Much of this site on the copper chaperone PCu(A)C, from Oxalobacteraceae, is built from methionines and histidines, with charged side chains nearby. A binder must cover flexible, greasy groups while accommodating polar ones that are costly to bury unpaired.

Target sequence: MSLRSVSLFFCALAISVSAHAHEYTVGALHIGHPHARATVPGQPSGGAFLSIENTGKDADKLISVSTPAAKSAEIHTMSMDGNVMKMREVGEIALAPAATVDMKPGNGYHIMLIGLTQPLKAGDKFPLTLTFQKAGKIEVSVSVTDMSGKSPEAMHQH

Starting minibinder: GHHHHHEELSPEELFQIVKEIISDNPFARALLEQLEKKLEKRPEAEREFMRMLRAIMERSKNRESLREAIWELMWAYKRILERLQQ

Folding the sequences together gives this model.
């Protein structure tokens, strides 16, 4: 009798612990390490970064982002064509089954926060809503890192 | 360091220092050259951009974080200047 109760409690506890460690889940999508760099005074825009892993069998898409921390948010990509830098807004990010998209400064995807309502200060957090075509909406907490690009939490992850 | 140079540099001198910091990144160089030309026509925006560049250079703790912060600032200004054209 008591052995069955302990097993159920252990399983429930293990599930709860993993859900809060800088990772978010909506359906089969795992969202990791949402972060943004601190801004200097008067900086009109900022960047936000995260990872998305599709662990499911169905494709999905990130189709929009939004936050009260800025007047608008856009998904951007940067690439080179010969010597010519191309930077453009993209409307969506395709998430094939088993794919991982990892946003980083520089070449690749990132989220542009246009018209910041207040400066982003290291140690602060702000909400970001991701809308997926199939999985729906999820709100994540973006951690603001110092100008080094590392979050305070990331420095503990050895 | 370079801290004293940042506070007294002309826009031209500051752009040259930034060009050297990002010299191995053709994306960043191309973006900076585009911004330099556009900002010459907008003195108020150029002053604000220069102020933010100086602040980034004073606060950054290493070369990699400096380059990343410069990229983010330049990208933000490219988007802002594109909106002003509309």

All structures and binding changes here are computed, and none is confirmed by measurement. Each trial modifies the working design, the best so far.

## Trial 1: positions 27, 65 and 79

The variant with lysine in place of Phe27, glutamine in place of Ser65 and tyrosine in place of Arg79 is a weaker predicted binder than the starting design. It has no reliable pose. The original Phe27 lies against target Met78, Ser79, Met80 and Met85, a plausibly poor setting for a charge, but no replacement can be singled out.

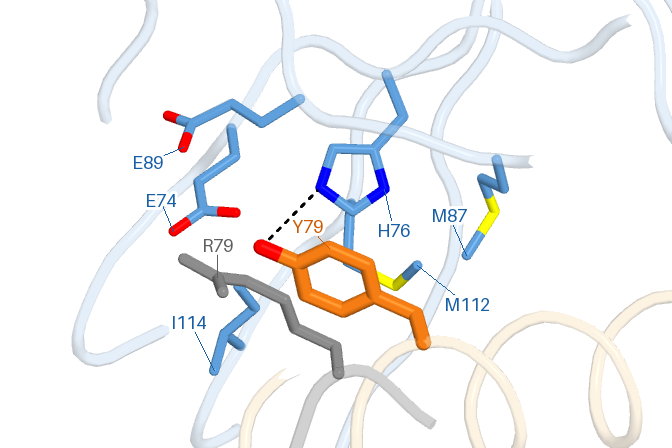
Tyrosine in place of Arg79 near target Glu74, His76 and Ile114, with the old side chain gray, the new orange and the target blue. Each close-up shows one of several predicted models, with close polar atoms joined by dashes; only those that persist from model to model count as bonds in the text.

## Trial 2: positions 75 and 79

With tyrosine in place of both Trp75 and Arg79, the predicted hold on the target tightens greatly. On the binder's fourth helix, Tyr75 stays against target His110 and Met112 and adds a hydrogen bond to His76. Tyr79 trades a salt bridge with target Glu74 for a hydrogen bond and gains packing on Met87 and Met112. A ring bearing a hydroxyl seems to suit this mixed surface. The pair enters the working design.

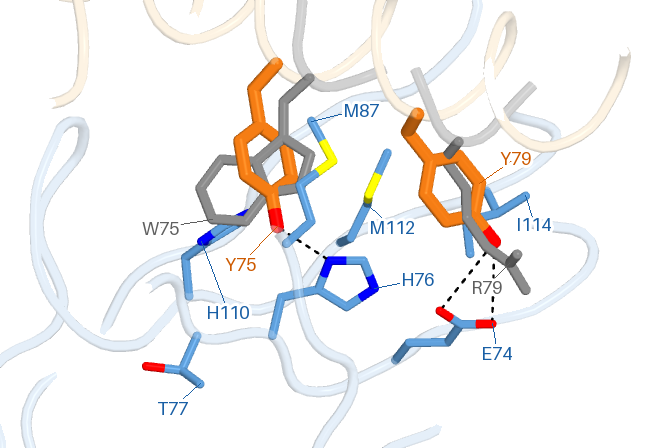
Tyrosines in place of Trp75 and Arg79, with target Glu74, His76, Met87 and Met112.

## Trial 3: positions 62 and 69

Given tyrosine in place of Asn62 and lysine in place of Ala69, predicted binding drops. Tyr62 reaches from a loop to target Gly149, but Lys69 brings a positive charge close to target Arg37. Repulsion is a likely contributor.

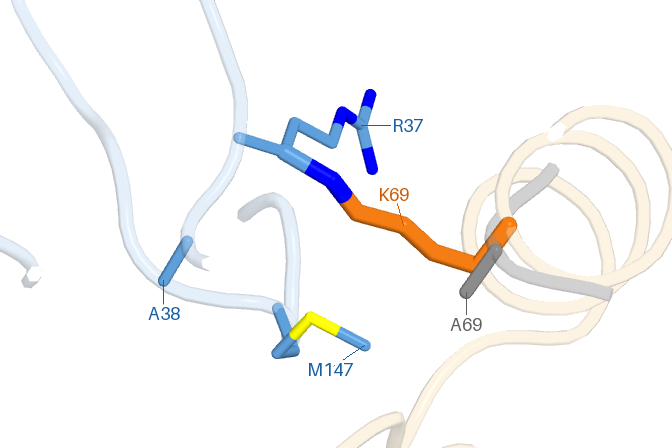
Lysine in place of Ala69, with target Arg37 and Met147.

## Trial 4: positions 56 and 75

The variant with valine in place of Ile56 and lysine in place of Tyr75 is a weaker binder in the model. The shorter valine only grazes target Val40. Lys75 reaches target Met78 and Met87 but gives up the His76 hydrogen bond and the packing on His110 and Met112. Either loss could matter.

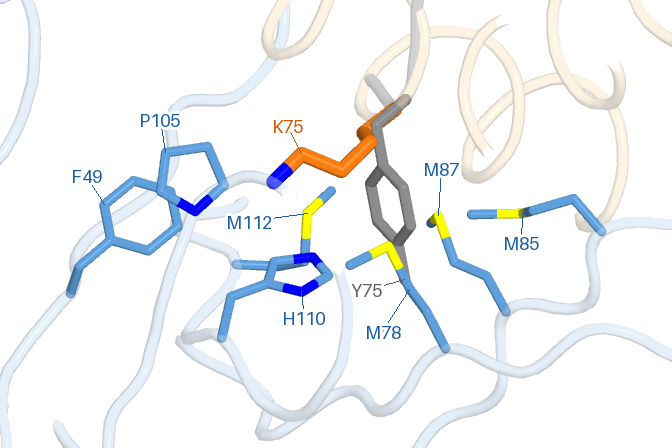
Lysine in place of Tyr75, with target Met78, Met87, His110 and Met112.

## Trial 5: positions 26, 27 and 65

With phenylalanine in place of Pro26, isoleucine in place of Phe27 and tyrosine in place of Ser65, the computed hold is essentially unchanged. Ile27 covers less of the target's methionine patch, while Phe26 packs on target Met80 and Asn83, and Tyr65 spreads over target Arg37 and the loop around Met147. Gains and losses may cancel, and the working design stands.

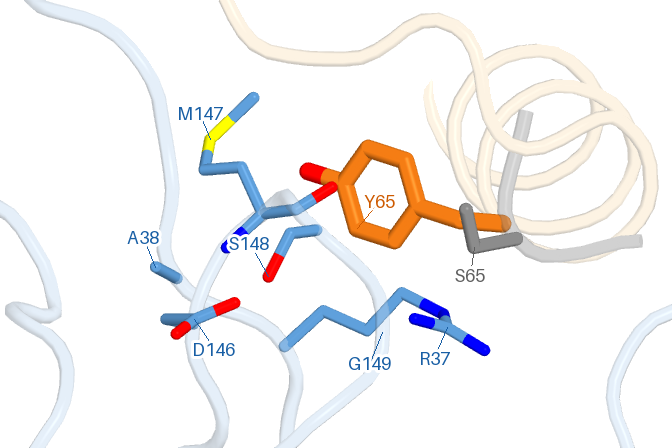
Tyrosine in place of Ser65, with target Arg37, Asp146, Met147 and Gly149.

## Trial 6: positions 31, 68 and 69

Given arginine in place of Leu31, glutamine in place of Glu68 and leucine in place of Ala69, predicted binding falls steeply. No dependable pose emerges. The replacements put a charge where Leu31 meets target Met85 and remove the acid paired with target Arg37, but their separate effects are unknown.

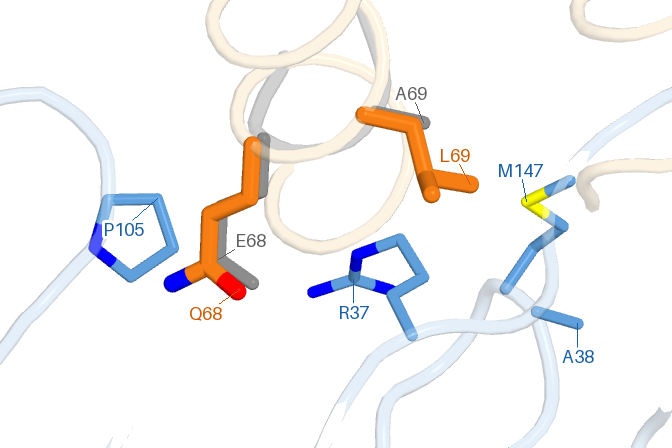
Glutamine in place of Glu68 and leucine in place of Ala69, overlaid on the earlier pose near target Arg37 and Pro105.

## Trial 7: positions 62 and 68

The variant with glutamate in place of Asn62 and asparagine in place of Glu68 is predicted to bind about as well as the working design. Glu62 only brushes the target. Asn68 keeps the packing on target Pro105 without the Arg37 salt bridge, so that bridge appears dispensable here. Neither replacement is kept.

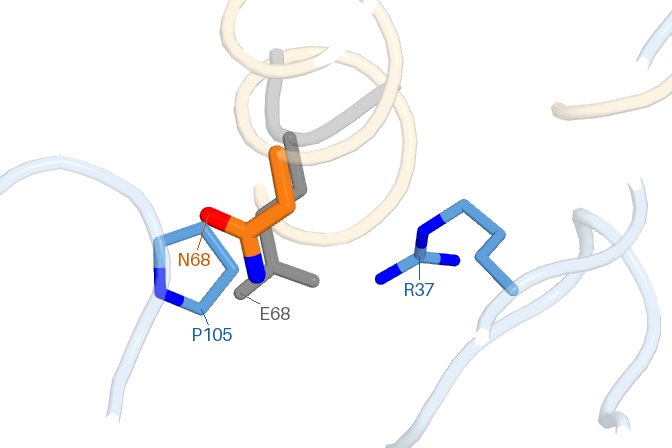
Asparagine in place of Glu68, with target Arg37 and Pro105.

## Trial 8: positions 31 and 76

With tyrosine in place of Leu31 and glutamate in place of Ala76, the modelled hold loosens. Yet Tyr31 adds packing on target Met87, and Glu76 hydrogen-bonds to target Gln43, Ser45 and the Gly47 backbone. The cost of burying an acid may outweigh these bonds, and the binder's second helix also loses contact with target Ser79 and Val84.

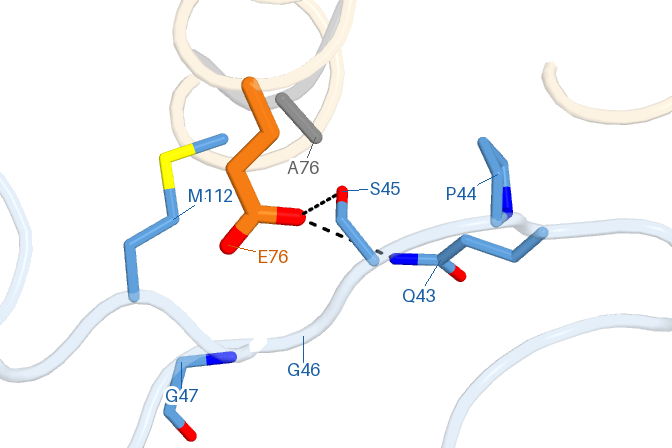
Glutamate in place of Ala76, with target Gln43, Ser45 and Gly47.

## Trial 9: positions 27 and 68

Given aspartate in place of Phe27 and glutamine in place of Glu68, expected binding drops sharply. The pose is too uncertain to read. Since an amide at 68 is tolerated in trial 7, suspicion falls more on the small acid replacing a ring among the target's methionines.

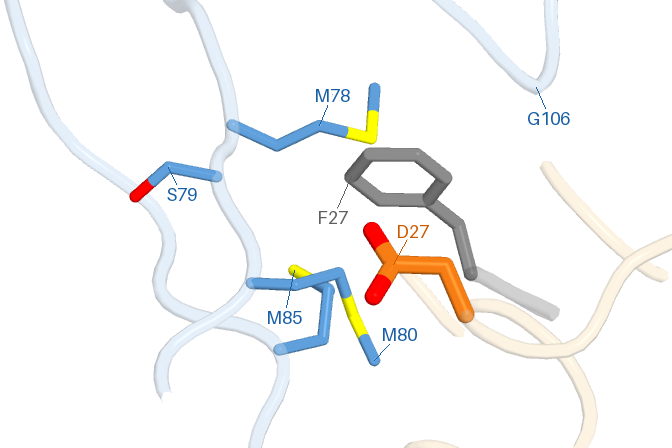
Aspartate in place of Phe27, overlaid on the earlier pose beside target Met78, Met80 and Met85.

## Trial 10: positions 61 and 75

The variant with leucine in place of Lys61 and histidine in place of Tyr75 is a weaker predicted binder. Leu61 gains packing on target Met147 and Ser148. His75 hydrogen-bonds to target His110 instead of His76 and leaves Met85 and Met112, suggesting that the smaller ring fits less well.

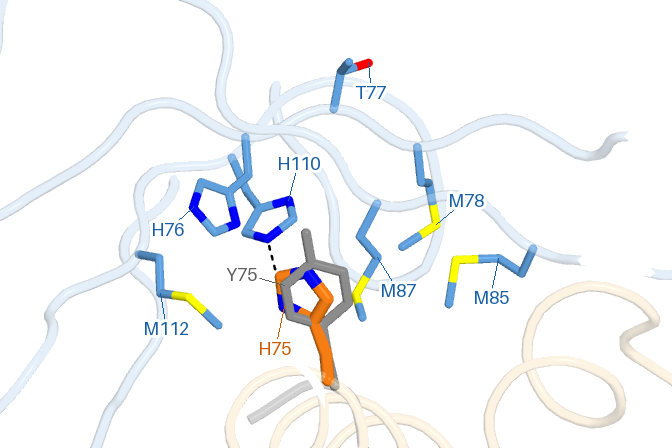
Histidine in place of Tyr75, with target His76, His110 and Met112.

## Trial 11: positions 69, 72 and 78

With aspartate in place of Ala69, isoleucine in place of Glu72 and leucine in place of Lys78, the predicted hold tightens. Asp69 takes over the salt bridge that Glu72 made with target Arg37, while Ile72 packs on Arg37, Gly46 and Phe49. Leu78 meets target Met87 as the lysine did, without the charge. The gain may come from keeping the ion pair while giving nonpolar surfaces nonpolar partners. All three join the working design.

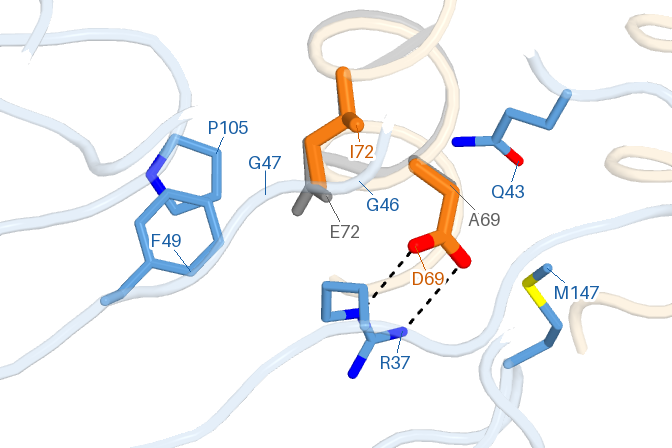
Isoleucine in place of Glu72 and aspartate in place of Ala69, with target Arg37, Gly46 and Phe49.

## Trial 12: positions 76 and 77

Given lysine in place of Ala76 and valine in place of Tyr77, computed binding falls a long way. Lys76 presses on target Ser45, Gly46 and Met112, and Val77 loses the tyrosine's contact with target Pro44. As in trial 8, a long charged side chain at 76 may be hard to house.

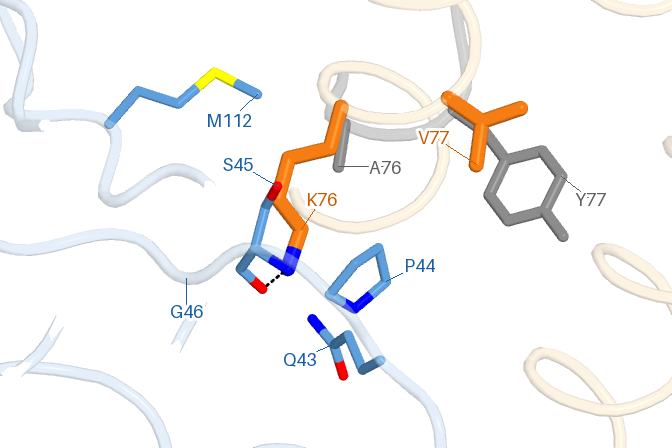
Lysine in place of Ala76 and valine in place of Tyr77, with target Pro44, Ser45 and Met112.

## Trial 13: positions 27 and 72

The variant with arginine in place of Phe27 and tryptophan in place of Ile72 is predicted to be a far weaker binder. Arg27 sets a charge against target Met80 and Met85 and leaves Met78. Trp72 reaches target Pro105 and His110, while the binder's Tyr75 loses its packing on target His76, perhaps through crowding.

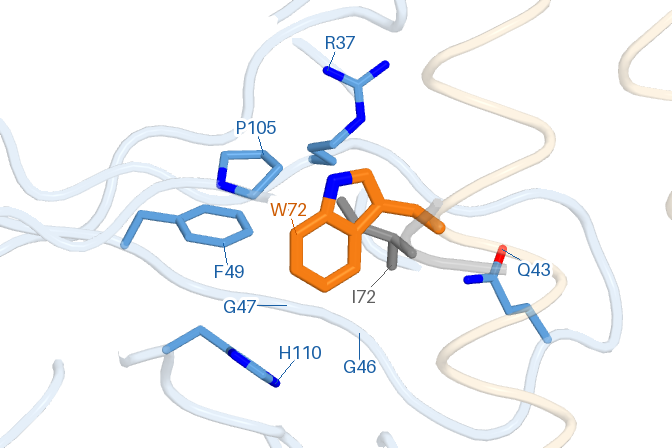
Tryptophan in place of Ile72, with target Arg37, Phe49, Pro105 and His110.

## Trial 14: positions 52 and 69

With proline in place of Met52 and serine in place of Asp69, the modelled hold loosens greatly. Ser69 hydrogen-bonds to target Arg37 and nearby backbone but cannot form a salt bridge. Pro52 loses target Gly42 and Gln43, and the binder's Arg51 no longer bonds to the target's Pro41 backbone, possibly because proline distorts the third helix.

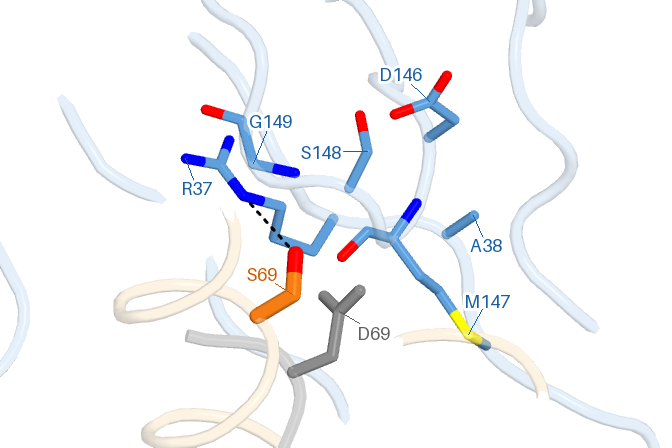
Serine in place of Asp69, with target Arg37, Met147 and Gly149.

## Trial 15: positions 25, 27 and 65

Given tyrosine in place of Asn25, threonine in place of Phe27 and tyrosine in place of Ser65, predicted binding drops. Tyr25 finds no lasting partner, Thr27 loses target Met78 and Ser79, and Tyr65 trades a bond to the target's Met147 backbone for packing on Arg37. Unlike trial 5, there is no ring at 26 that might compensate.

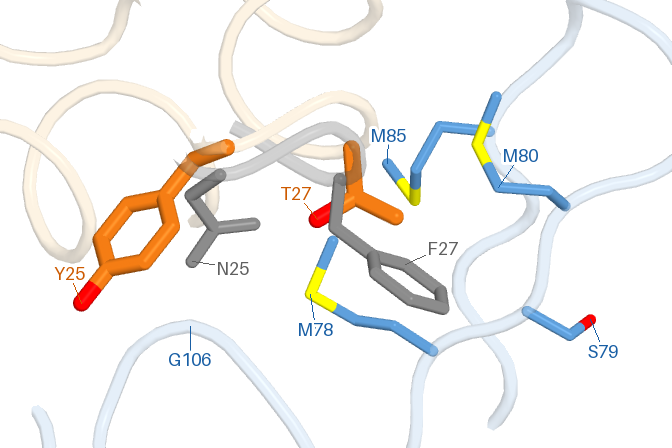
Threonine in place of Phe27 and tyrosine in place of Asn25, with target Met78, Met80 and Gly106.

## Trial 16: positions 76 and 78

The variant with glycine in place of Ala76 and phenylalanine in place of Leu78 is a stronger predicted binder. Gly76 only skims target Ser45 and Met112, and Phe78 keeps the contact with target Met87. The binder's Phe27 and Ala30 gain packing on target Met85. Rings pair well with methionine sulfur, but these contacts do not clearly explain the gain. Both replacements are kept.

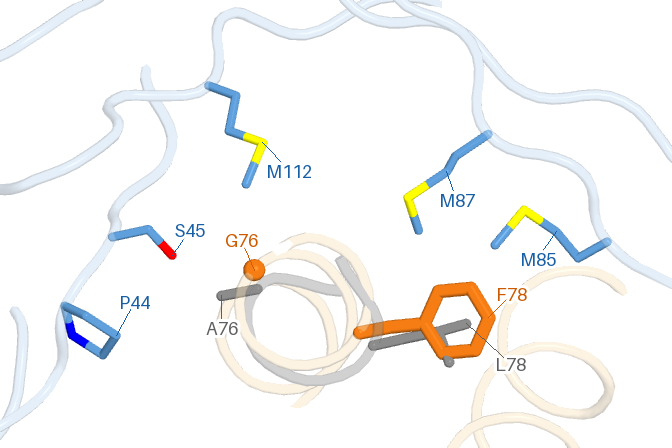
Glycine in place of Ala76 and phenylalanine in place of Leu78, with target Ser45, Met87 and Met112.

## What the predictions favor

The best design combines trials 2, 11 and 16. It has a confidently modelled interface and is predicted to bind far more strongly than the start.

Final sequence: GHHHHHEELSPEELFQIVKEIISDNPFARALLEQLEKKLEKRPEAEREFMRMLRAIMERSKNRESLREDIWILMYGYFYILERLQQ

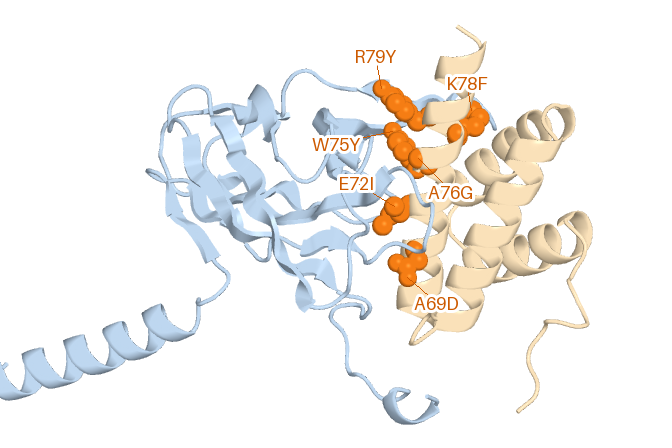
The final complex, target pale blue and binder pale orange, with side chains that differ from the start as orange spheres.

Every trial bundles replacements, so preferences at single positions are inferences. The binder's fourth helix carries much of the interface. There the predictions favor tyrosines at 75 and 79, packing around target His76, Met87 and Met112 and hydrogen-bonding to His76 and Glu74. They also favor an acid at 69 facing target Arg37, a moderate-sized hydrophobic residue at 72 against target Phe49, minimal bulk at 76, and a nonpolar side chain such as phenylalanine at 78. Elsewhere, they favor keeping position 27 hydrophobic against the target's methionines, and Met52 and Ile56 against target Val40.

The predictions argue against charged or small polar residues at 27, a positive charge beside target Arg37, lysine or histidine at 75, long charged side chains at 76, and proline at 52. Added hydrogen bonds alone do not ensure better predicted binding.